# Nanobody designs against a bacterial nitrite reductase subunit

The target is the small subunit of a bacterial nitrite reductase (NADH).

Target sequence: MTQALKTRENTDIQQWMTVCTVTDIFPNTGVCALVEGQQVAIFRVQTNGEDKVFALSNYDPFSKANVLSRGILGDRQGVIKVASPIYKQNFNLATGECLDDESVSVPSYPVQIVDGNVQIGV

Starting nanobody, numbered sequentially along the chain: QVQLVESGGGLVQPGGSLRLSCAASRSLSSFHQMGWYRQAPGKERESVASHLVGDYTYYADSVKGRFTISRDNAKNTVYLQMNSLKPEDTAVYYCTTADWETGIKSWGQGTQVTVSS

In silico complex, binder last:
Amino acid sequence: MTQALKTRENTDIQQWMTVCTVTDIFPNTGVCALVEGQQVAIFRVQTNGEDKVFALSNYDPFSKANVLSRGILGDRQGVIKVASPIYKQNFNLATGECLDDESVSVPSYPVQIVDGNVQIGV
Amino acid sequence: QVQLVESGGGLVQPGGSLRLSCAASRSLSSFHQMGWYRQAPGKERESVASHLVGDYTYYADSVKGRFTISRDNAKNTVYLQMNSLKPEDTAVYYCTTADWETGIKSWGQGTQVTVSS
Repeated sequence: MTQALKTRENTDIQQWMTVCTVTDIFPNTGVCALVEGQQVAIFRVQTNGEDKVFALSNYDPFSKANVLSRGILGDRQGVIKVASPIYKQNFNLATGECLDDESVSVPSYPVQIVDGNVQIGV
Repeated sequence: QVQLVESGGGLVQPGGSLRLSCAASRSLSSFHQMGWYRQAPGKERESVASHLVGDYTYYADSVKGRFTISRDNAKNTVYLQMNSLKPEDTAVYYCTTADWETGIKSWGQGTQVTVSS
């Protein structure tokens, strides 16, 4: 029996996977979903009455723990971000880039809302 | 370590076009993010365009519709096609990549783009 090592690749979206409804996420908070074996933190940001969703890896490389969904949402000079609950590093919700350390970025996943359903591109 | 080499910068008139290239020393499949930042004089560095997971793209609002990010996996090269250039696009443009396994970003040394009459 051979378990193939899955090489991570940045390839085209193969399908959209529904993970929850937008109302399953309290405004300005995050939840974690398991998407094809990966923990994905999904954030609902409500600004001026408009909902937006963002999806990052739940893994925080600074604390080496799956905790980003529990982070504190906020804004830093117009950049919507999440602060990790452990050591407080801030990650750009749109791109996954760390605002406090230019050498670090976490995966940012395609995410959308269709008919009230939150979908992750896989 | 990943080495990134940018090229294609230069001086161009408003309304003109440039194509930036970034050759990476490793396969592009090893990165969850690859793209372009820029820094204008007196301003903070800003993200311009990126390939994200699933080859999904991010564009800054200021460049949407004018810039197109693309890549050639066989050449380990990322491109930025910049059309309808404006003086406010004047900046040093940096190629960046972020590693899947470590999350470590690599940065090129930058290429100057100047949009002036």

All structures and binding changes described here are computed predictions, with no measurement to confirm them.

## Contacts along CDR3 and CDR2

Compared with the starting nanobody, our first working design, the binder carrying p.Lys105Ile shows a predicted loss of affinity. In CDR3, Lys105 forms a salt bridge with the target's Glu97 and lies along its Ser103 to Ser105. Isoleucine keeps that packing and a backbone hydrogen bond to Ser103, but cannot pair with the acid, which probably explains the loss. The binder's Gly54 also loses its backbone bond to the target's Thr11.

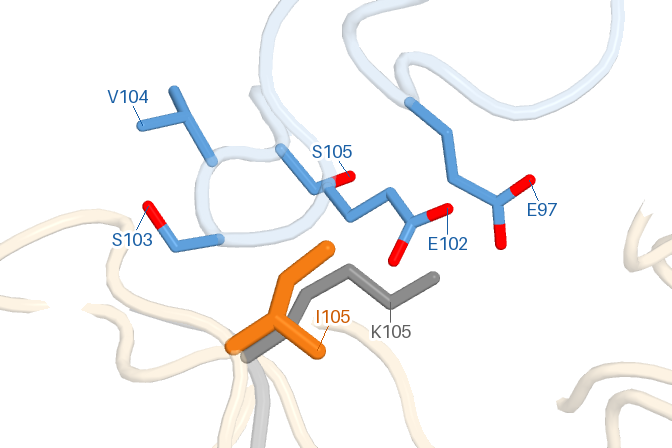
The p.Lys105Ile substitution near Glu97 and Glu102 to Ser105, with the old side chain gray, the new one orange and target residues blue. These views use one predicted model apiece and draw its polar contacts as dashes; only those that persist from model to model count as bonds in the text.

According to the prediction, p.Leu52Ile/p.Asp55Pro/p.Gly103His makes the binder no better or worse at holding the target. In CDR3, His103 adds packing against the target's Pro61, Val106 and Pro107. In CDR2, Ile52 settles against the target's Ser108 and Pro55 against its Asp12, but the loop's backbone bonds to Thr11 disappear. Gains and losses may cancel, and the working design stays as it is.

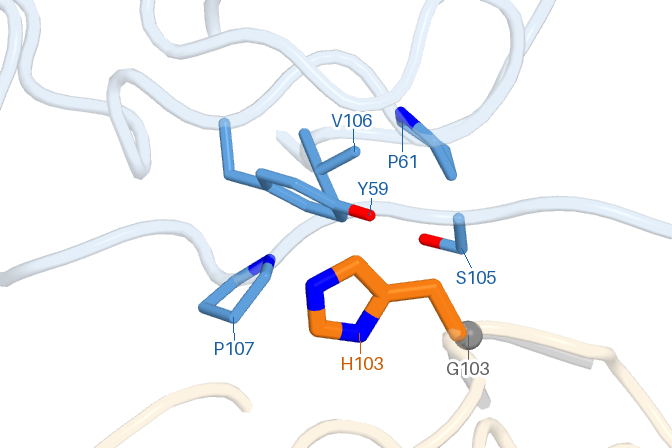
The p.Gly103His substitution with the target's Tyr59, Pro61 and Ser105 to Pro107.

With p.Ala98Val in place, the binder is expected to bind much worse. Ala98, in CDR3, only grazes the target's Ser105, and the variant has no reliable docked structure to inspect. A branched side chain might crowd the loop, but the contacts alone do not explain so large a drop.

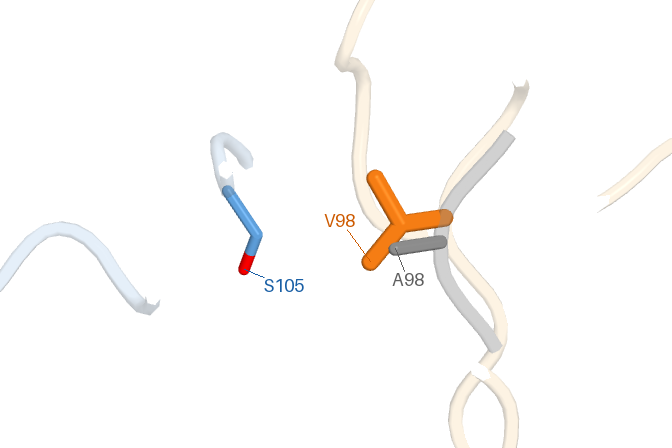
The p.Ala98Val substitution beside the target's Ser105.

The p.Gly54Thr variant is modelled to engage the target less strongly than the working design. Threonine touches the target's Val122, while the backbone bonds from binder positions 54 and 55 to the target's Thr11 are lost. Glycine can adopt backbone angles that threonine disfavors, and this part of CDR2 may depend on them.

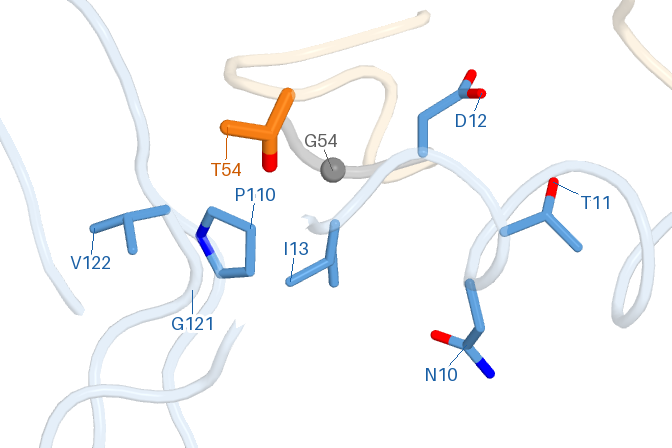
The p.Gly54Thr substitution with the target's Asn10 to Ile13, Pro110, Gly121 and Val122.

Relative to the working design, p.Lys105Gln brings a large predicted loss of affinity. Glutamine is long and polar, but lacks the charge that pairs with the target's Glu97. Together with the isoleucine result, this suggests that the charge matters. No dependable pose emerges, so why glutamine fares so poorly remains unclear.

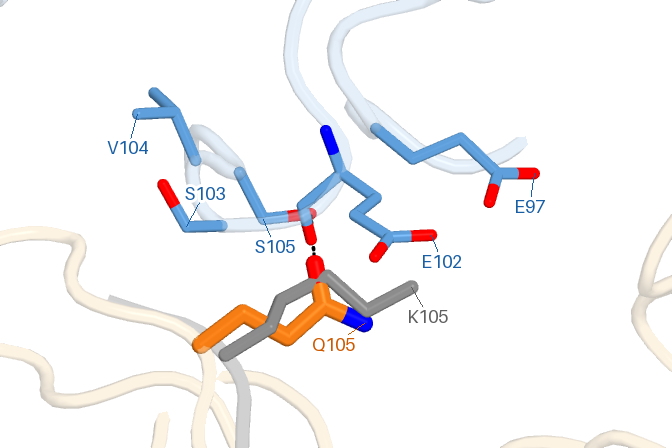
The p.Lys105Gln substitution near the target's Glu97 and Glu102 to Ser105.

The prediction has p.His32Gly/p.Leu52Ser/p.Asp55Glu making the binder far worse at holding the target, and its placement becomes uncertain. Glycine removes a CDR1 ring that packs along the target's Ser105 to Pro107 and hydrogen-bonds to the Ser105 backbone. Serine shrinks a lightly engaged leucine, and glutamate retains a negative charge at a position near the target's Asp12. Any of these could contribute.

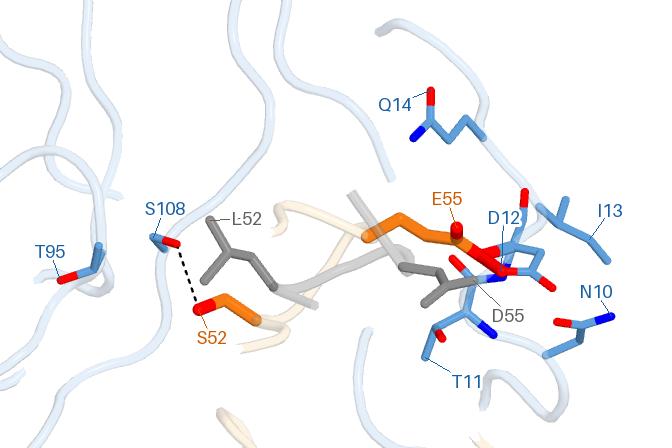
The p.Asp55Glu and p.Leu52Ser substitutions with the target's Asn10 to Gln14, Thr95 and Ser108.

## CDR2 around the target's Asp12 and Thr95

With p.Asp55Asn, the binder is expected to bind much better. Asp55 sits close to the target's Asp12, where the like charges should repel. Asparagine is nearly the same shape but neutral, and it hydrogen-bonds to Asp12 instead. The surroundings change too: backbone bonds to the target's Thr11 give way to bonds from the binder's Ser29, Phe31 and Asn55 to its Asn10, and the framework's Arg71 forms a salt bridge with Asp12.

The likely lesson is that turning a repulsion into a hydrogen bond lets a whole stretch of target settle against the binder. Proline also removed the charge, with no net gain in its combination, but it cannot donate such a bond. The Asn55 variant becomes the working design.

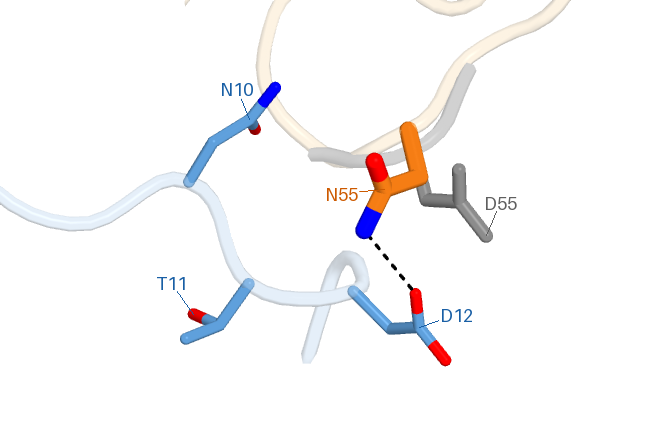
The p.Asp55Asn substitution with the target's Asn10, Thr11 and Asp12.

The p.Tyr58Trp variant is predicted to engage the target more strongly than the working design. At this CDR2 position, tyrosine rests on the target's Ala94 and Thr95, whereas tryptophan rests on Thr95 alone. The framework's Ser47 also gains a hydrogen bond to the target's Glu97. The broader ring may fit better or shift the binder favorably, and Trp58 is carried forward.

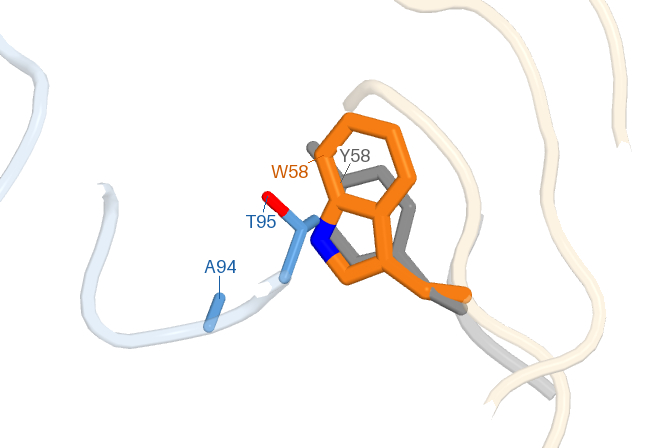
The p.Tyr58Trp substitution beside the target's Ala94 and Thr95.

Against this new working design, p.Tyr56Ser/p.Trp58Tyr/p.Ile104Arg shows little change in predicted affinity. Ser56 gives up most of the tyrosine's contact with the target's Pro110, and CDR3 position 104 only brushes the target's Ser103 with either side chain. Restoring Tyr58 recovers the contact with the target's Ala94 while the binder's Ser47 bond disappears. The contacts do not show why losing tryptophan carries no net cost here, and the set is not kept.

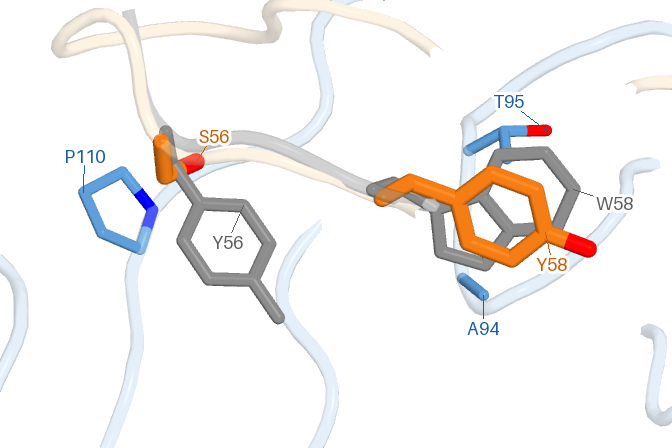
The p.Tyr56Ser and p.Trp58Tyr substitutions with the target's Ala94, Thr95 and Pro110.

## CDR1 and the middle of CDR3

By the prediction, p.Glu101Thr leaves the binder about as good at holding the target as before. Neither side chain makes a lasting contact from this CDR3 position, so the charge removed here probably has little influence on the interface. Glu101 stays.

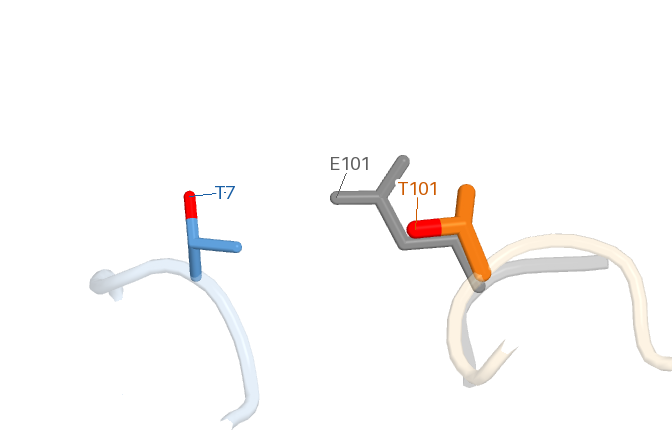
The p.Glu101Thr substitution with the target's Thr7.

With p.Ser29Phe in CDR1, the binder is expected to bind much worse. Serine packs on the target's Glu9 and shares a backbone bond with its Asn10. Phenylalanine spreads across Arg8, Glu9 and Thr11, but that bond goes, as do the bonds to Asn10 from the backbones of the binder's Phe31, Leu52 and Gly54. The bulky ring seems to displace Asn10, and the added packing does not compensate.

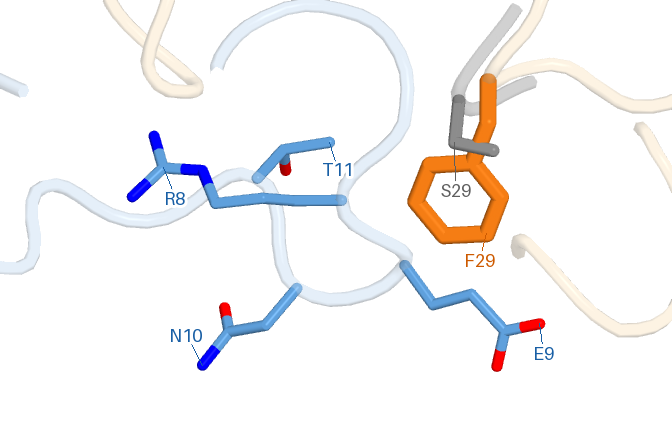
The p.Ser29Phe substitution with the target's Arg8 to Thr11.

The p.Ser29Glu variant is modelled to engage the target about as strongly as the working design. Glutamate brings a like charge near the target's Glu9, yet preserves the backbone bond to its Asn10 and packs against that residue. Keeping Asn10 in place apparently matters more here than avoiding an acidic neighbor. With no gain, Ser29 remains.

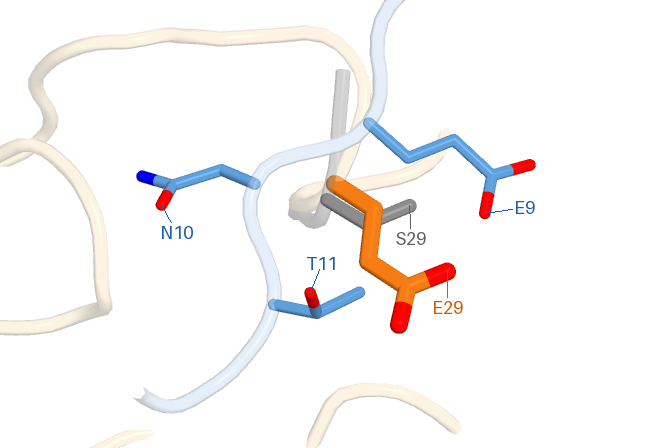
The p.Ser29Glu substitution with the target's Glu9, Asn10 and Thr11.

Compared with the working design, the binder carrying p.His32Phe/p.Tyr56Ser/p.Gly103His shows a predicted gain in affinity. Phe32 loses histidine's hydrogen bond but still covers the target's Ser105 to Pro107, a largely nonpolar patch suited to a phenyl ring. His103 keeps the backbone bond to Ser105 and adds packing on the target's Tyr59, Pro61, Ser105 and Val106. Ser56 largely withdraws from the target's Pro110, and the binder's Gln33 trades a hydrogen bond with the target's Glu97 for one with the Thr95 backbone.

Packing by the two rings is a plausible source of the gain, but no substitution is isolated, and His103 and Ser56 have each appeared in a neutral combination. All three enter the working design.

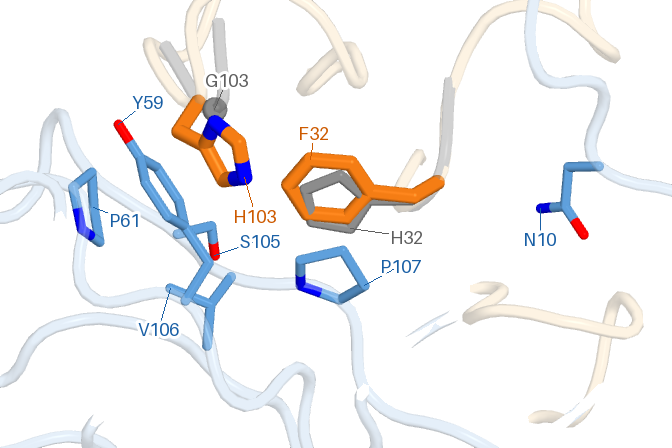
The p.Gly103His and p.His32Phe substitutions with the target's Asn10, Tyr59, Pro61 and Ser105 to Pro107.

## The loops facing the target's Asn10 and Ser103 to Pro110

According to the prediction, p.Phe32Leu/p.Gly54Leu/p.Ser56Asn makes the binder far worse at holding the target, with no trustworthy pose. The design removes the ring at position 32, alters the lightly engaged position 56, and replaces a glycine whose backbone bonds to the target's Asn10. The earlier threonine result makes Gly54 a reasonable suspect, though the effects cannot be separated.

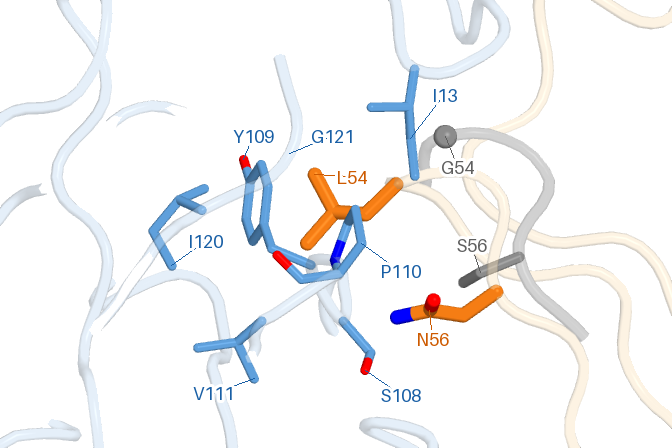
The p.Gly54Leu and p.Ser56Asn substitutions, overlaid on the earlier design's pose, with the target's Ile13, Ser108 to Val111, Ile120 and Gly121.

With p.Phe31Val/p.Val53Pro/p.His103Asn, the binder is expected to bind much worse, and again cannot be placed reliably. In the working design, Phe31 bonds through its backbone to the target's Asn10, Val53 lies along its Pro107 to Pro110, and His103 reaches its Tyr59 and Pro61. Proline could distort CDR2, while the smaller side chains could loosen the other loops.

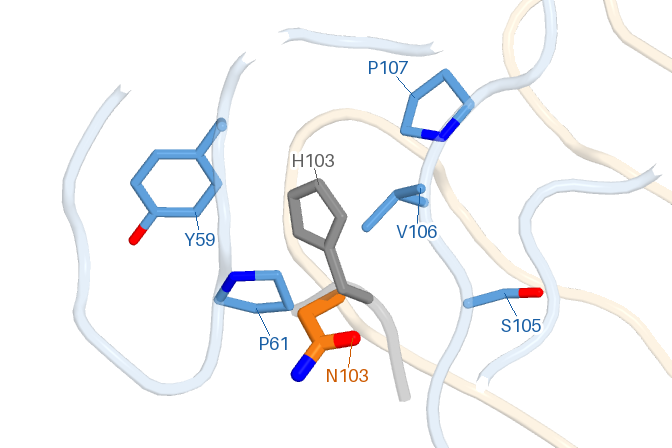
The p.His103Asn substitution, overlaid on the earlier design's pose, with the target's Tyr59, Pro61 and Ser105 to Pro107.

The p.Val53Leu variant is predicted to engage the target about as strongly as the working design. Leucine packs on the target's Asn10 and Tyr109, giving up valine's wider contact and its backbone bond to Ser108. The binder's Lys105 meanwhile gains a bond to the target's Glu102 backbone. Position 53 seems to tolerate another aliphatic side chain, but Val53 is retained.

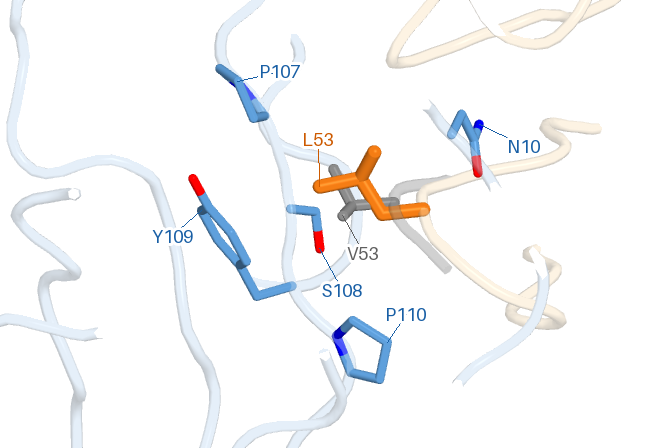
The p.Val53Leu substitution with the target's Asn10 and Pro107 to Pro110.

Next to the working design, p.Leu52Ile/p.Gly54Asn/p.Ile104Gly shows a large predicted loss of affinity. Positions 52 and 54 both lose their backbone bonds to the target's Asn10. Ile52 packs on the target's Ser108 in place of Thr95, and the binder's Val53 slips off the target's Pro110. A reshaped CDR2 is a likely cause, although Gly104, which makes little contact, could also loosen CDR3.

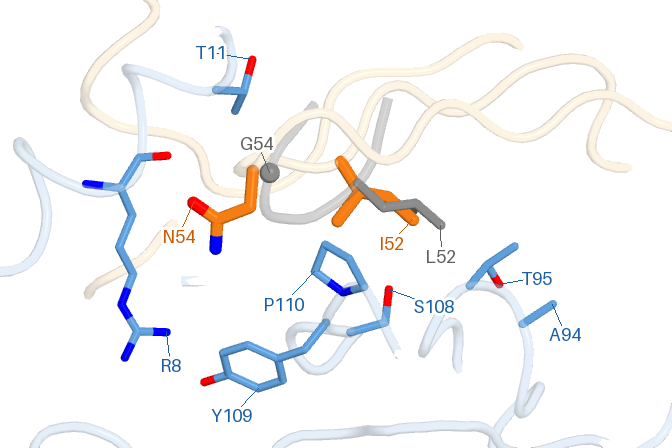
The p.Gly54Asn and p.Leu52Ile substitutions with the target's Arg8, Thr11, Ala94, Thr95 and Ser108 to Pro110.

The prediction finds that p.Ser29Glu/p.Phe31Leu/p.Ile104Val makes the binder far worse at holding the target. Backbone bonds from binder positions 29, 31 and 52 to the target's Asn10 vanish, along with CDR2 packing on its Thr95, despite some new packing elsewhere. Glu29 alone was tolerated in an earlier working design and position 104 remains peripheral. Suspicion therefore falls on losing Phe31, whose ring may support the shape of CDR1, though this is not tested alone.

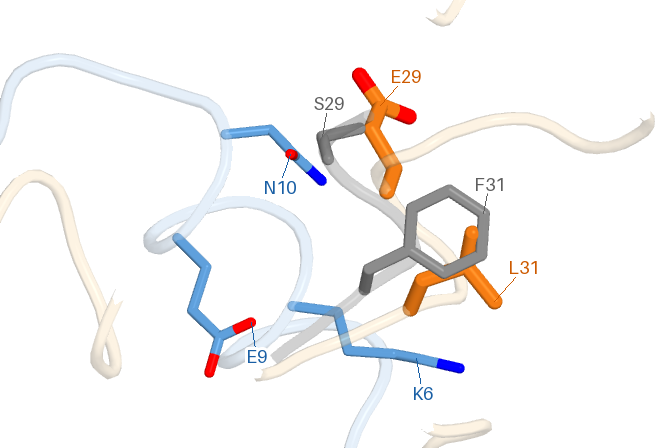
The p.Ser29Glu and p.Phe31Leu substitutions with the target's Lys6, Glu9 and Asn10.

With p.Trp100Leu/p.Ile104Gln/p.Lys105Asn in CDR3, the binder is expected to bind much worse. Leu100 loses tryptophan's packing on the target's Arg8 and Pro107, while Gln104 stays at the margin. Asn105 makes new hydrogen bonds along the target's Glu102 to Ser105 but forfeits the salt bridge to its Glu97. The CDR1 bonds to the target's Asn10 also go. The new polar contacts apparently cannot make up for these combined losses, and the working design stands.

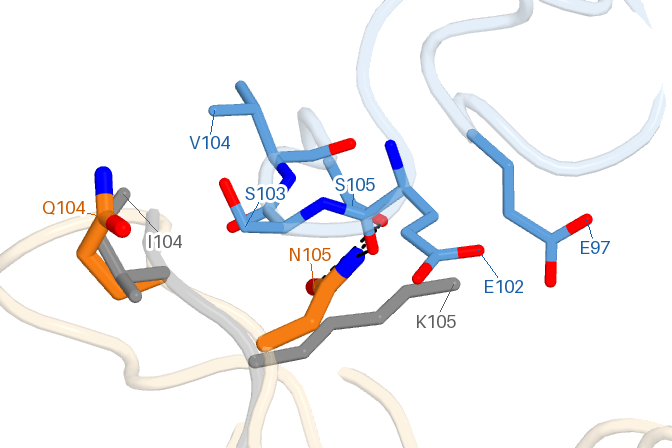
The p.Lys105Asn and p.Ile104Gln substitutions with the target's Glu97 and Glu102 to Ser105.

## The interface as a whole

The best design overall carries p.His32Phe/p.Tyr56Ser/p.Asp55Asn/p.Tyr58Trp/p.Gly103His. It is predicted to bind far better than the starting nanobody, with a confidently modelled interface.

Final sequence: QVQLVESGGGLVQPGGSLRLSCAASRSLSSFFQMGWYRQAPGKERESVASHLVGNSTWYADSVKGRFTISRDNAKNTVYLQMNSLKPEDTAVYYCTTADWETHIKSWGQGTQVTVSS

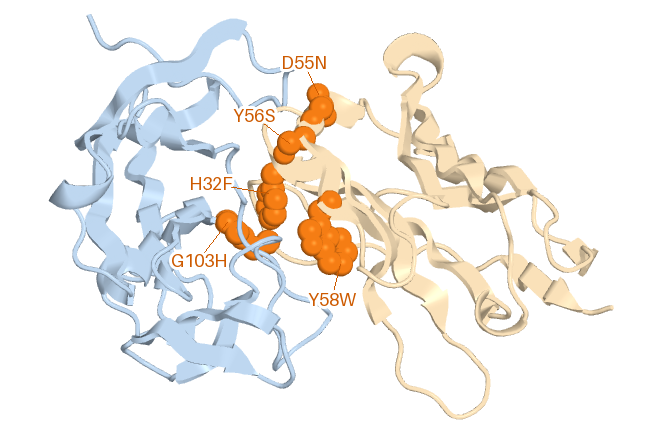
The whole final complex, with the target pale blue, the binder pale orange and side chains that differ from the start as orange spheres.

The predictions favor a binder that complements the target's acidic residues. A neutral hydrogen-bonding asparagine at position 55 suits the target's Asp12, which also pairs with the binder's Arg71. The target's Glu97 calls for the positive charge of Lys105, supported by hydrogen bonds from the framework's Tyr37 and Ser47. The binder's Arg45 pairs with the target's Glu102.

They also favor keeping the target's Asn10 held by the backbones of binder positions 29, 31, 52 and 54. Glycine at 54 and serine or glutamate at 29 fit this arrangement, and Phe31 appears worth preserving. For packing, the favored design places the rings of Phe32, Trp100 and His103 around the target's Ser105 to Pro107, an aliphatic residue at 53 beside its Tyr109, and Trp58 on its Thr95. Binder positions 56, 101 and 104 appear less demanding.

The changes to avoid, on these predictions, are an acid at 55, a neutral residue at 105, a bulky ring at 29, a side chain at 54 and valine in place of Ala98. Extra contacts tend not to pay when they cost the Asn10 hydrogen bonds or the Glu97 salt bridge.